The target is a CENP-V/GFA domain-containing protein from Pseudomonadota: MSAVEGGCLCGAVRYRVSGTPISSSLCHCRSCRLASGAPVVAWFVVLNEQFALLGGELRAFRSSESVVREFCARCGSQISYQHDDAPDRIELTTVTLDHPEVFPPTREIWFSHKLSWVVPSPTIAHHAGESQET

The starting design is a 92-residue minibinder: GSLRELSEGFSAAEIRILRILATQQKKMMRILSRSSKYKGMSPEEIRSEARRRAVRSVLGFMTPEERKILVRILKRLGITEVEEVIDAVASQ

The site spans target strands carrying R16 to S18 and F51 to L54, a helical stretch from N48 to Q50, and a loop holding D84 and P87. The binder meets it mainly through helices 2 and 3, with a salt bridge from helix 4. All structures and outcomes here are computed predictions, untested by experiment.

Each trial makes replacements in the parent, the best binder so far. Numbered positions always belong to the binder.

## Trial 1

After K to P at position 27, R to W at 34, F to T at 61 and E to N at 66, is binding predicted to be more or less avid? Less avid, it seems. The parent's salt bridges to target D84 and R16 lose their binder charges, and proline may disrupt helix 2. No reliable pose emerges to separate these effects.

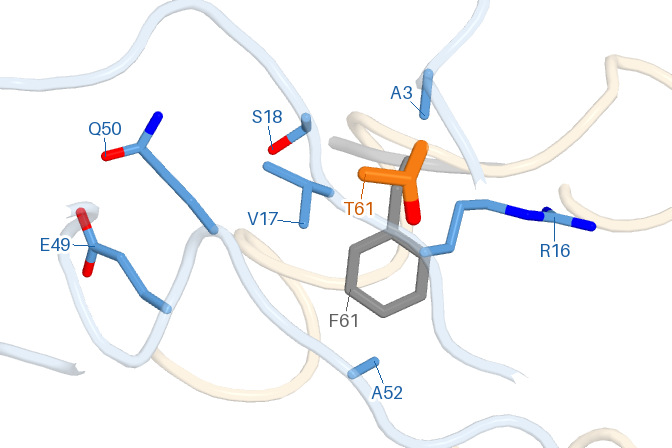
F to T at position 61, overlaid on the parent's pose, with the old side chain gray, the new orange, and target residues including R16, S18 and A52 blue. Throughout, dashed lines are the polar contacts of just the one model drawn; only those that persist from model to model count as bonds in the text.

## Trial 2

Does K to W at position 27 strengthen predicted binding? No, it weakens. Binder K27, in helix 2, hydrogen-bonds to the backbone of target N48 and F51. Tryptophan may be unable to replace those bonds in this parent, though its placement is uncertain.

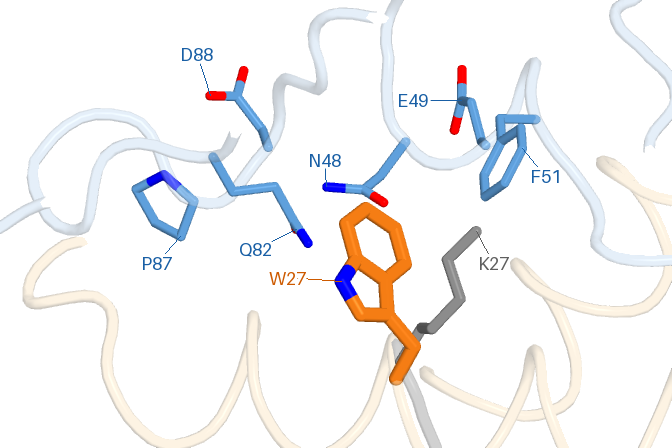
K to W at position 27, overlaid on the parent's pose near target N48 and F51.

## Trial 3

What is the predicted effect on binding of F to R at position 61 and E to P at 66? Negative. The variant cannot be placed reliably. Plausibly, target R16 loses its acidic partner, binder E66, while gaining a repulsive positive neighbour.

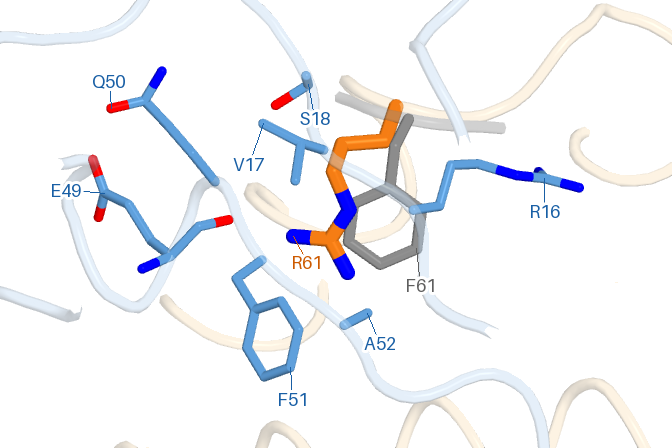
F to R at position 61, overlaid on the parent's pose near target R16 and A52.

## Trial 4

After S to I at position 57, is modelled binding tighter or looser? Looser, with no dependable pose. This helix 3 serine lies against target E49 and hydrogen-bonds to its backbone. Isoleucine lacks the hydroxyl and probably needs too much room.

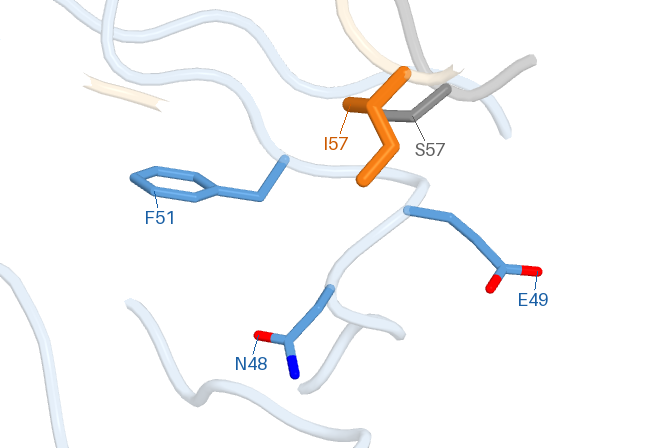
S to I at position 57, near target N48, E49 and F51.

## Trial 5

Does F to I at position 61 strengthen predicted binding? Yes, greatly, and this becomes the parent. Phenylalanine rests against target R16, S18 and A52. Isoleucine trades S18 and a backbone hydrogen bond to R16 for target Q50 and F51, while binder T23 and S35 gain contacts. The smaller hydrophobic group may let helix 3 seat better.

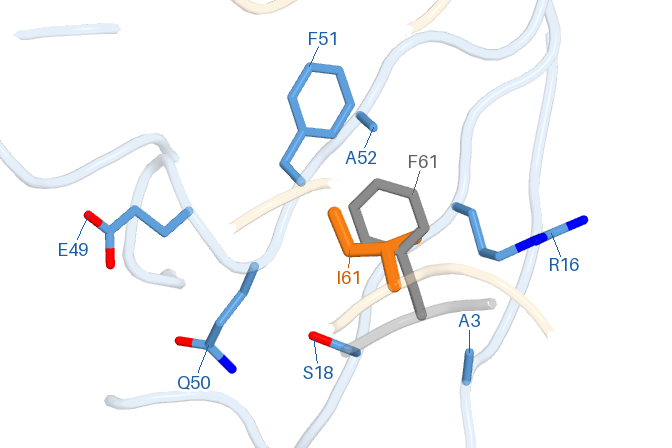
F to I at position 61, near target R16, Q50, F51 and A52.

## Trial 6

What does T to R at position 23 do to predicted binding? Essentially nothing, so the parent stays. Both residues touch target L53 from helix 2. Arginine adds a hydrogen bond to that residue's backbone, perhaps offset by lost contacts with target N48 and P87.

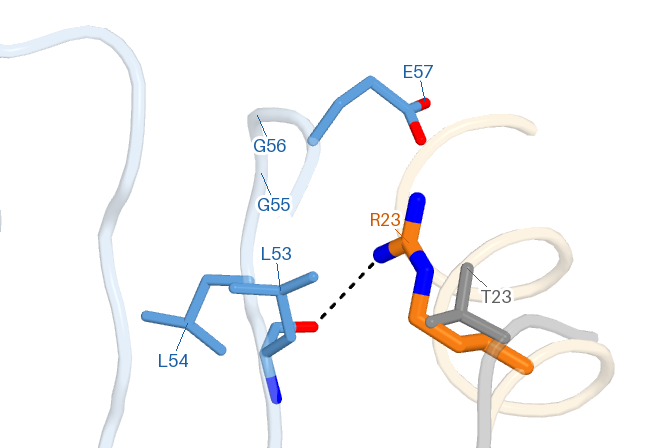
T to R at position 23, near target L53, L54 and G55.

## Trial 7

After I to H at position 31 and E to D at 66, is the binder expected to hold more or less avidly? Far less, and its pose is unresolved. Polar histidine may suit the ring of target P87 less than isoleucine does, and the shorter aspartate may miss target R16. Neither replacement is tested alone.

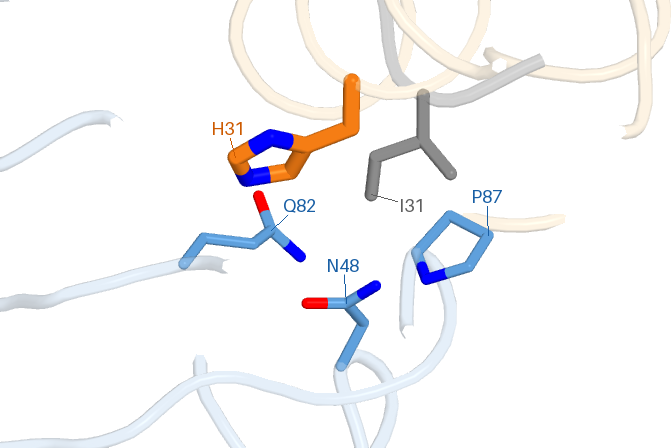
I to H at position 31, near target N48, Q82 and P87.

## Trial 8

Do I to L at position 20, K to R at 27, R to Q at 30 and E to V at 66 strengthen modelled binding? No, it gets much weaker. Leucine keeps the contact with target L54, and R27 pairs with target E70, which position 30 no longer grazes. Valine gives up the salt bridge to target R16, and binder S57 loses its hydrogen bond. No single cause can be assigned.

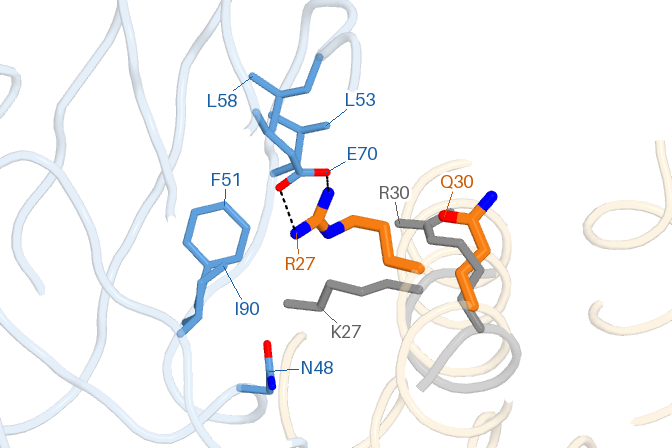
K to R at position 27 and R to Q at 30, near target F51, L53 and E70.

## Trial 9

How do K to R at position 27, I to R at 31, R to L at 56 and E to D at 66 affect predicted binding? Neutrally. Salt bridges to target E49 and R16 disappear, but binder R27 pairs with target E70, and binder R31 hydrogen-bonds to target N48 and the backbone of H83, A86 and R89. Gains may balance losses, and the parent stays.

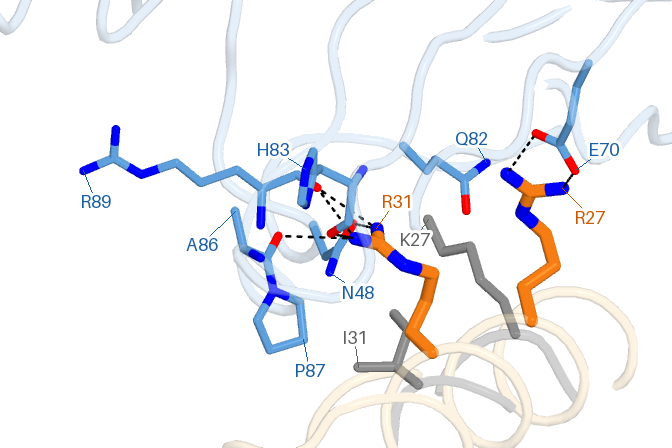
I to R at position 31 and K to R at 27, near target N48, E70 and P87.

## Trial 10

After R to Y at position 56 and I to K at 61, is computed binding more or less avid? Much less, with no trustworthy pose. Tyrosine cannot keep the salt bridge to target E49, and lysine brings positive charge to a hydrophobic contact beside target R16. Either could hurt.

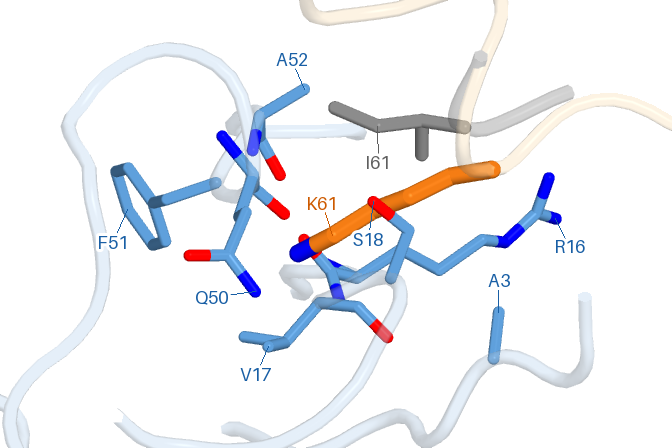
I to K at position 61, overlaid on the parent's pose near target R16, F51 and A52.

## Trial 11

Do T to R at position 23, K to W at 27, S to A at 57 and I to V at 61 strengthen predicted binding? Yes, and all four carry forward. Arginine keeps the contact with target L53, while tryptophan reaches target I90 as well as F51. Alanine stays against target E49 without serine's hydrogen bond. Valine exchanges target Q50 and F51 for V17 and a backbone hydrogen bond to R16.

No replacement earns sole credit. W27 is unfavorable alone in trial 2, so smaller residues at 57 and 61 may help accommodate it.

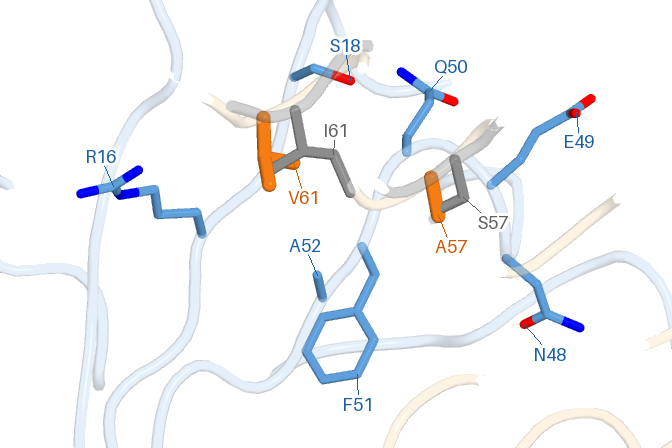
I to V at position 61 and S to A at 57, near target R16, E49 and A52.

## Trial 12

What is the effect of R to Q at position 53 on modelled binding? Neutral, leaving the parent in place. Helix 3 loses a salt bridge to target D88, and glutamine only brushes target N48. That bridge appears dispensable here.

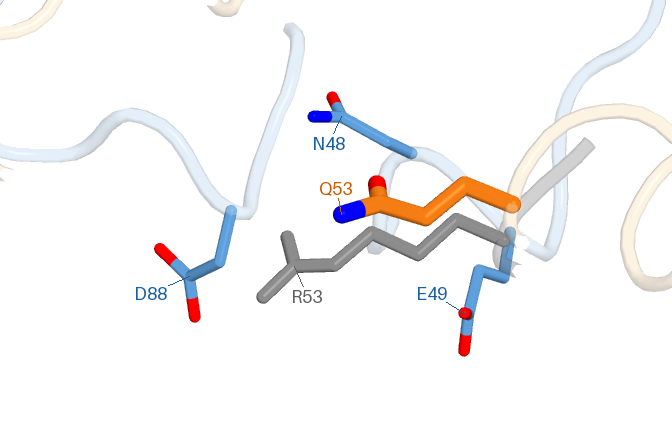
R to Q at position 53, near target N48, E49 and D88.

## Trial 13

After R to S at position 23 and V to L at 61, is predicted binding tighter or looser? Far looser. Serine nearly loses touch with target L53. Leucine keeps valine's contacts and adds target S18, Q50 and F51, so more contacts need not mean a better design. Either lost packing at 23 or leucine's shape could be responsible.

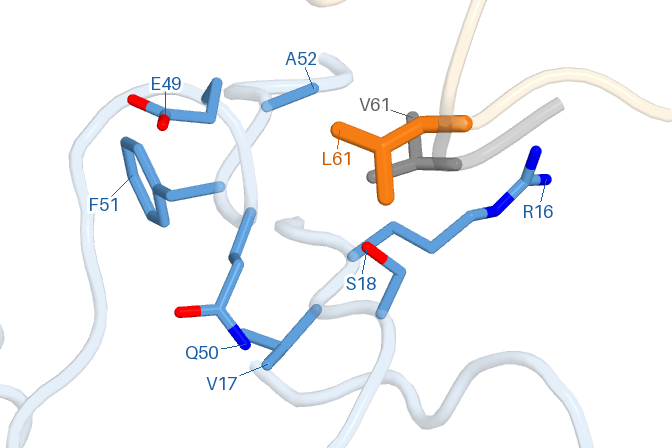
V to L at position 61, near target R16, S18, Q50 and F51.

## Trial 14

Do S to R at position 35 and A to L at 57 strengthen computed binding? No, it weakens sharply, leaving no clear pose. The binder's loop serine hydrogen-bonds to the backbone of target D84 and touches P87, a fit arginine may spoil. Leucine may crowd target E49, echoing trial 4.

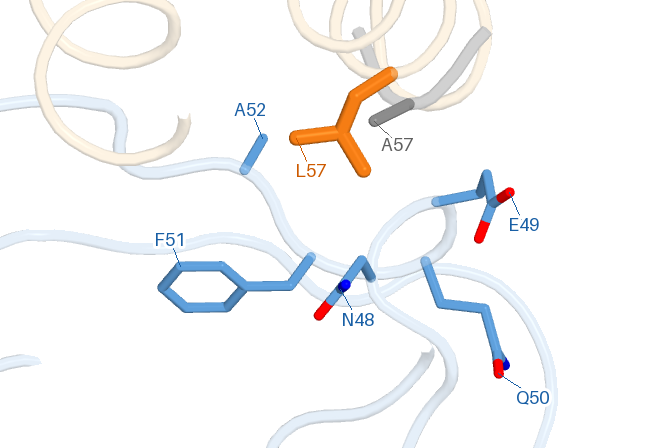
A to L at position 57, near target N48, E49 and Q50.

## Trial 15

What is the predicted effect of V to Y at position 61 on binding? Strongly negative. The pose is uncertain, but a large ring probably fits poorly where valine meets target R16, V17 and A52, consistent with the gain from replacing phenylalanine.

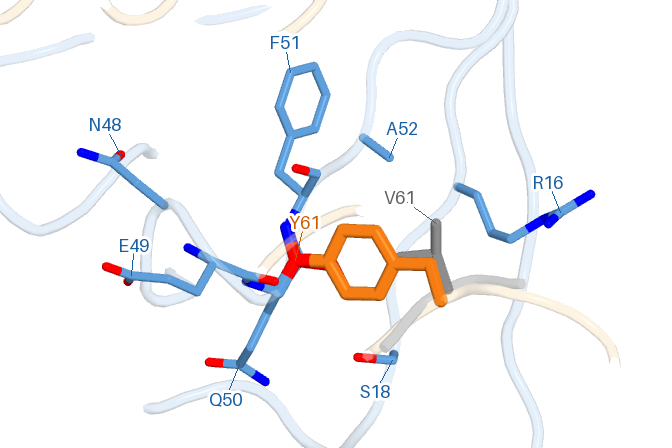
V to Y at position 61, near target R16, S18 and A52.

## Trial 16

After R to L at position 23 and V to R at 58, is binding expected to be more or less avid? Far less, with no settled pose. Arginine's contact with target L53 is replaced by an uncertain one. Binder V58 has no lasting target contact, so a charge there might instead disturb the binder's own packing around helix 3.

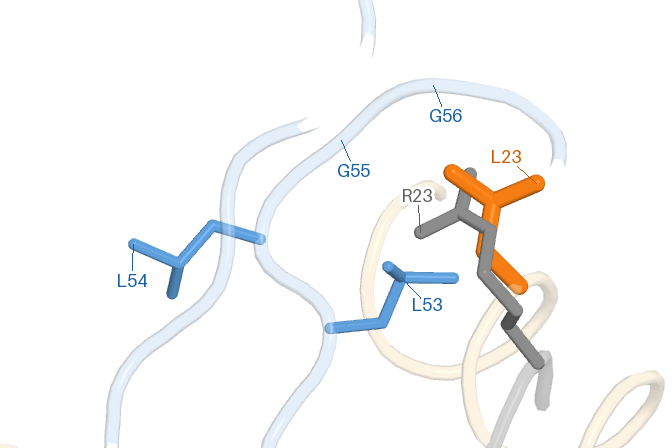
R to L at position 23, near target L53 to G56.

## Trial 17

Does I to W at position 20 strengthen modelled binding? No, it stays about the same, and the parent is kept. Both helix 2 residues lie against target L54. Tryptophan adds a hydrogen bond to the backbone of target L53, but binder I31 and V61 lose packing on target P87 and A52, perhaps cancelling the benefit.

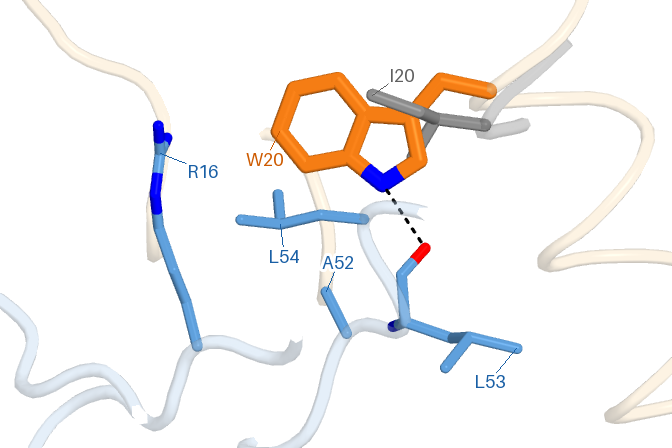
I to W at position 20, near target L53 and L54.

## Trial 18

What effect do S to P at position 36 and G to N at 60 have on predicted binding? A positive one, and both carry forward. The old residues only graze target D85 and S18. Proline now rests against target D84 and may stiffen the binder's loop, while asparagine hydrogen-bonds from helix 3 to the backbone of target E49. Either or both could supply the gain.

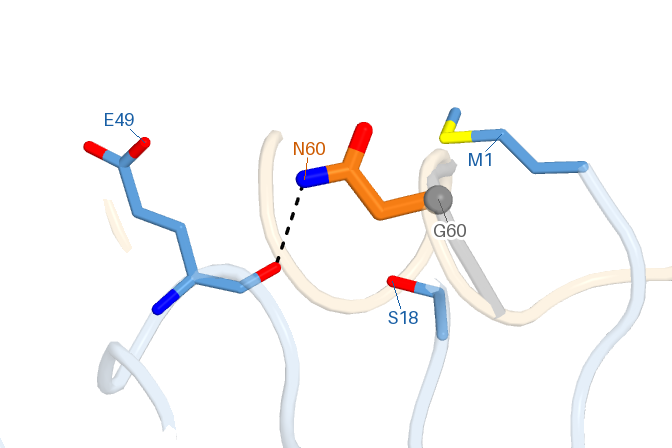
G to N at position 60, near target S18 and E49.

## Trial 19

After L to M at position 6 and I to V at 86, is predicted binding more or less avid? Apparently neither, so the parent stands. These conservative replacements in helices 1 and 5 make no persistent target contact before or after.

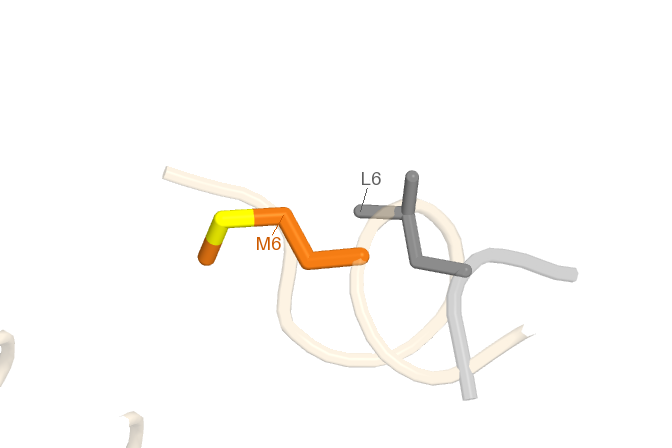
L to M at position 6, with no target residue close enough to draw.

## The resulting design

The best design comes from trial 18 and is predicted to bind far better than the start, with a confidently modelled interface. It carries R23, W27, P36, A57, N60 and V61: GSLRELSEGFSAAEIRILRILARQQKWMMRILSRSPKYKGMSPEEIRSEARRRAVRAVLNVMTPEERKILVRILKRLGITEVEEVIDAVASQ

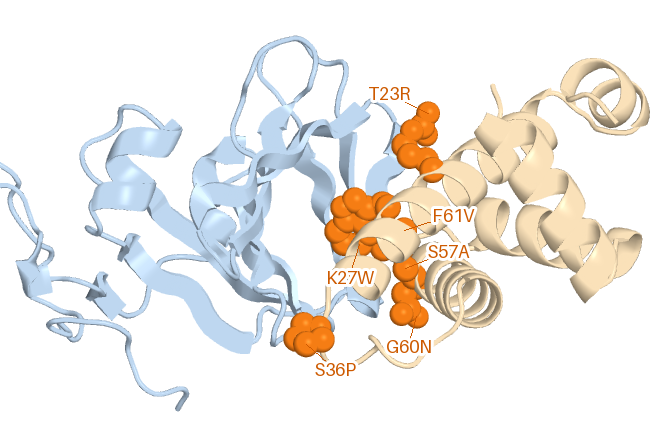
The whole final complex, with the target pale blue, the binder pale orange and side chains that differ from the start as orange spheres.

## What this target wants

Along binder helix 2, the predictions favor hydrophobic contact with target L54 from position 20, a long arginine at 23 against target L53, and Q24 hydrogen-bonding to that strand's backbone. Tryptophan at 27 suits target F51 and I90, though only alongside other replacements. Binder I31, R34 and the following loop, including P36, cover the target loop around D84 and P87.

On helix 3, they favor a compact, beta-branched hydrophobic residue at 61, isoleucine or valine, and a small one at 57, serine or alanine. Binder R56 and N60 supply polar partners for target E49, and binder E66 pairs with target R16.

The clearest things to avoid are aromatic rings at 61 and bulk at 57. Positive charge at 58 or 61 and leucine at 61 also look unfavorable, although each is tried only in combination.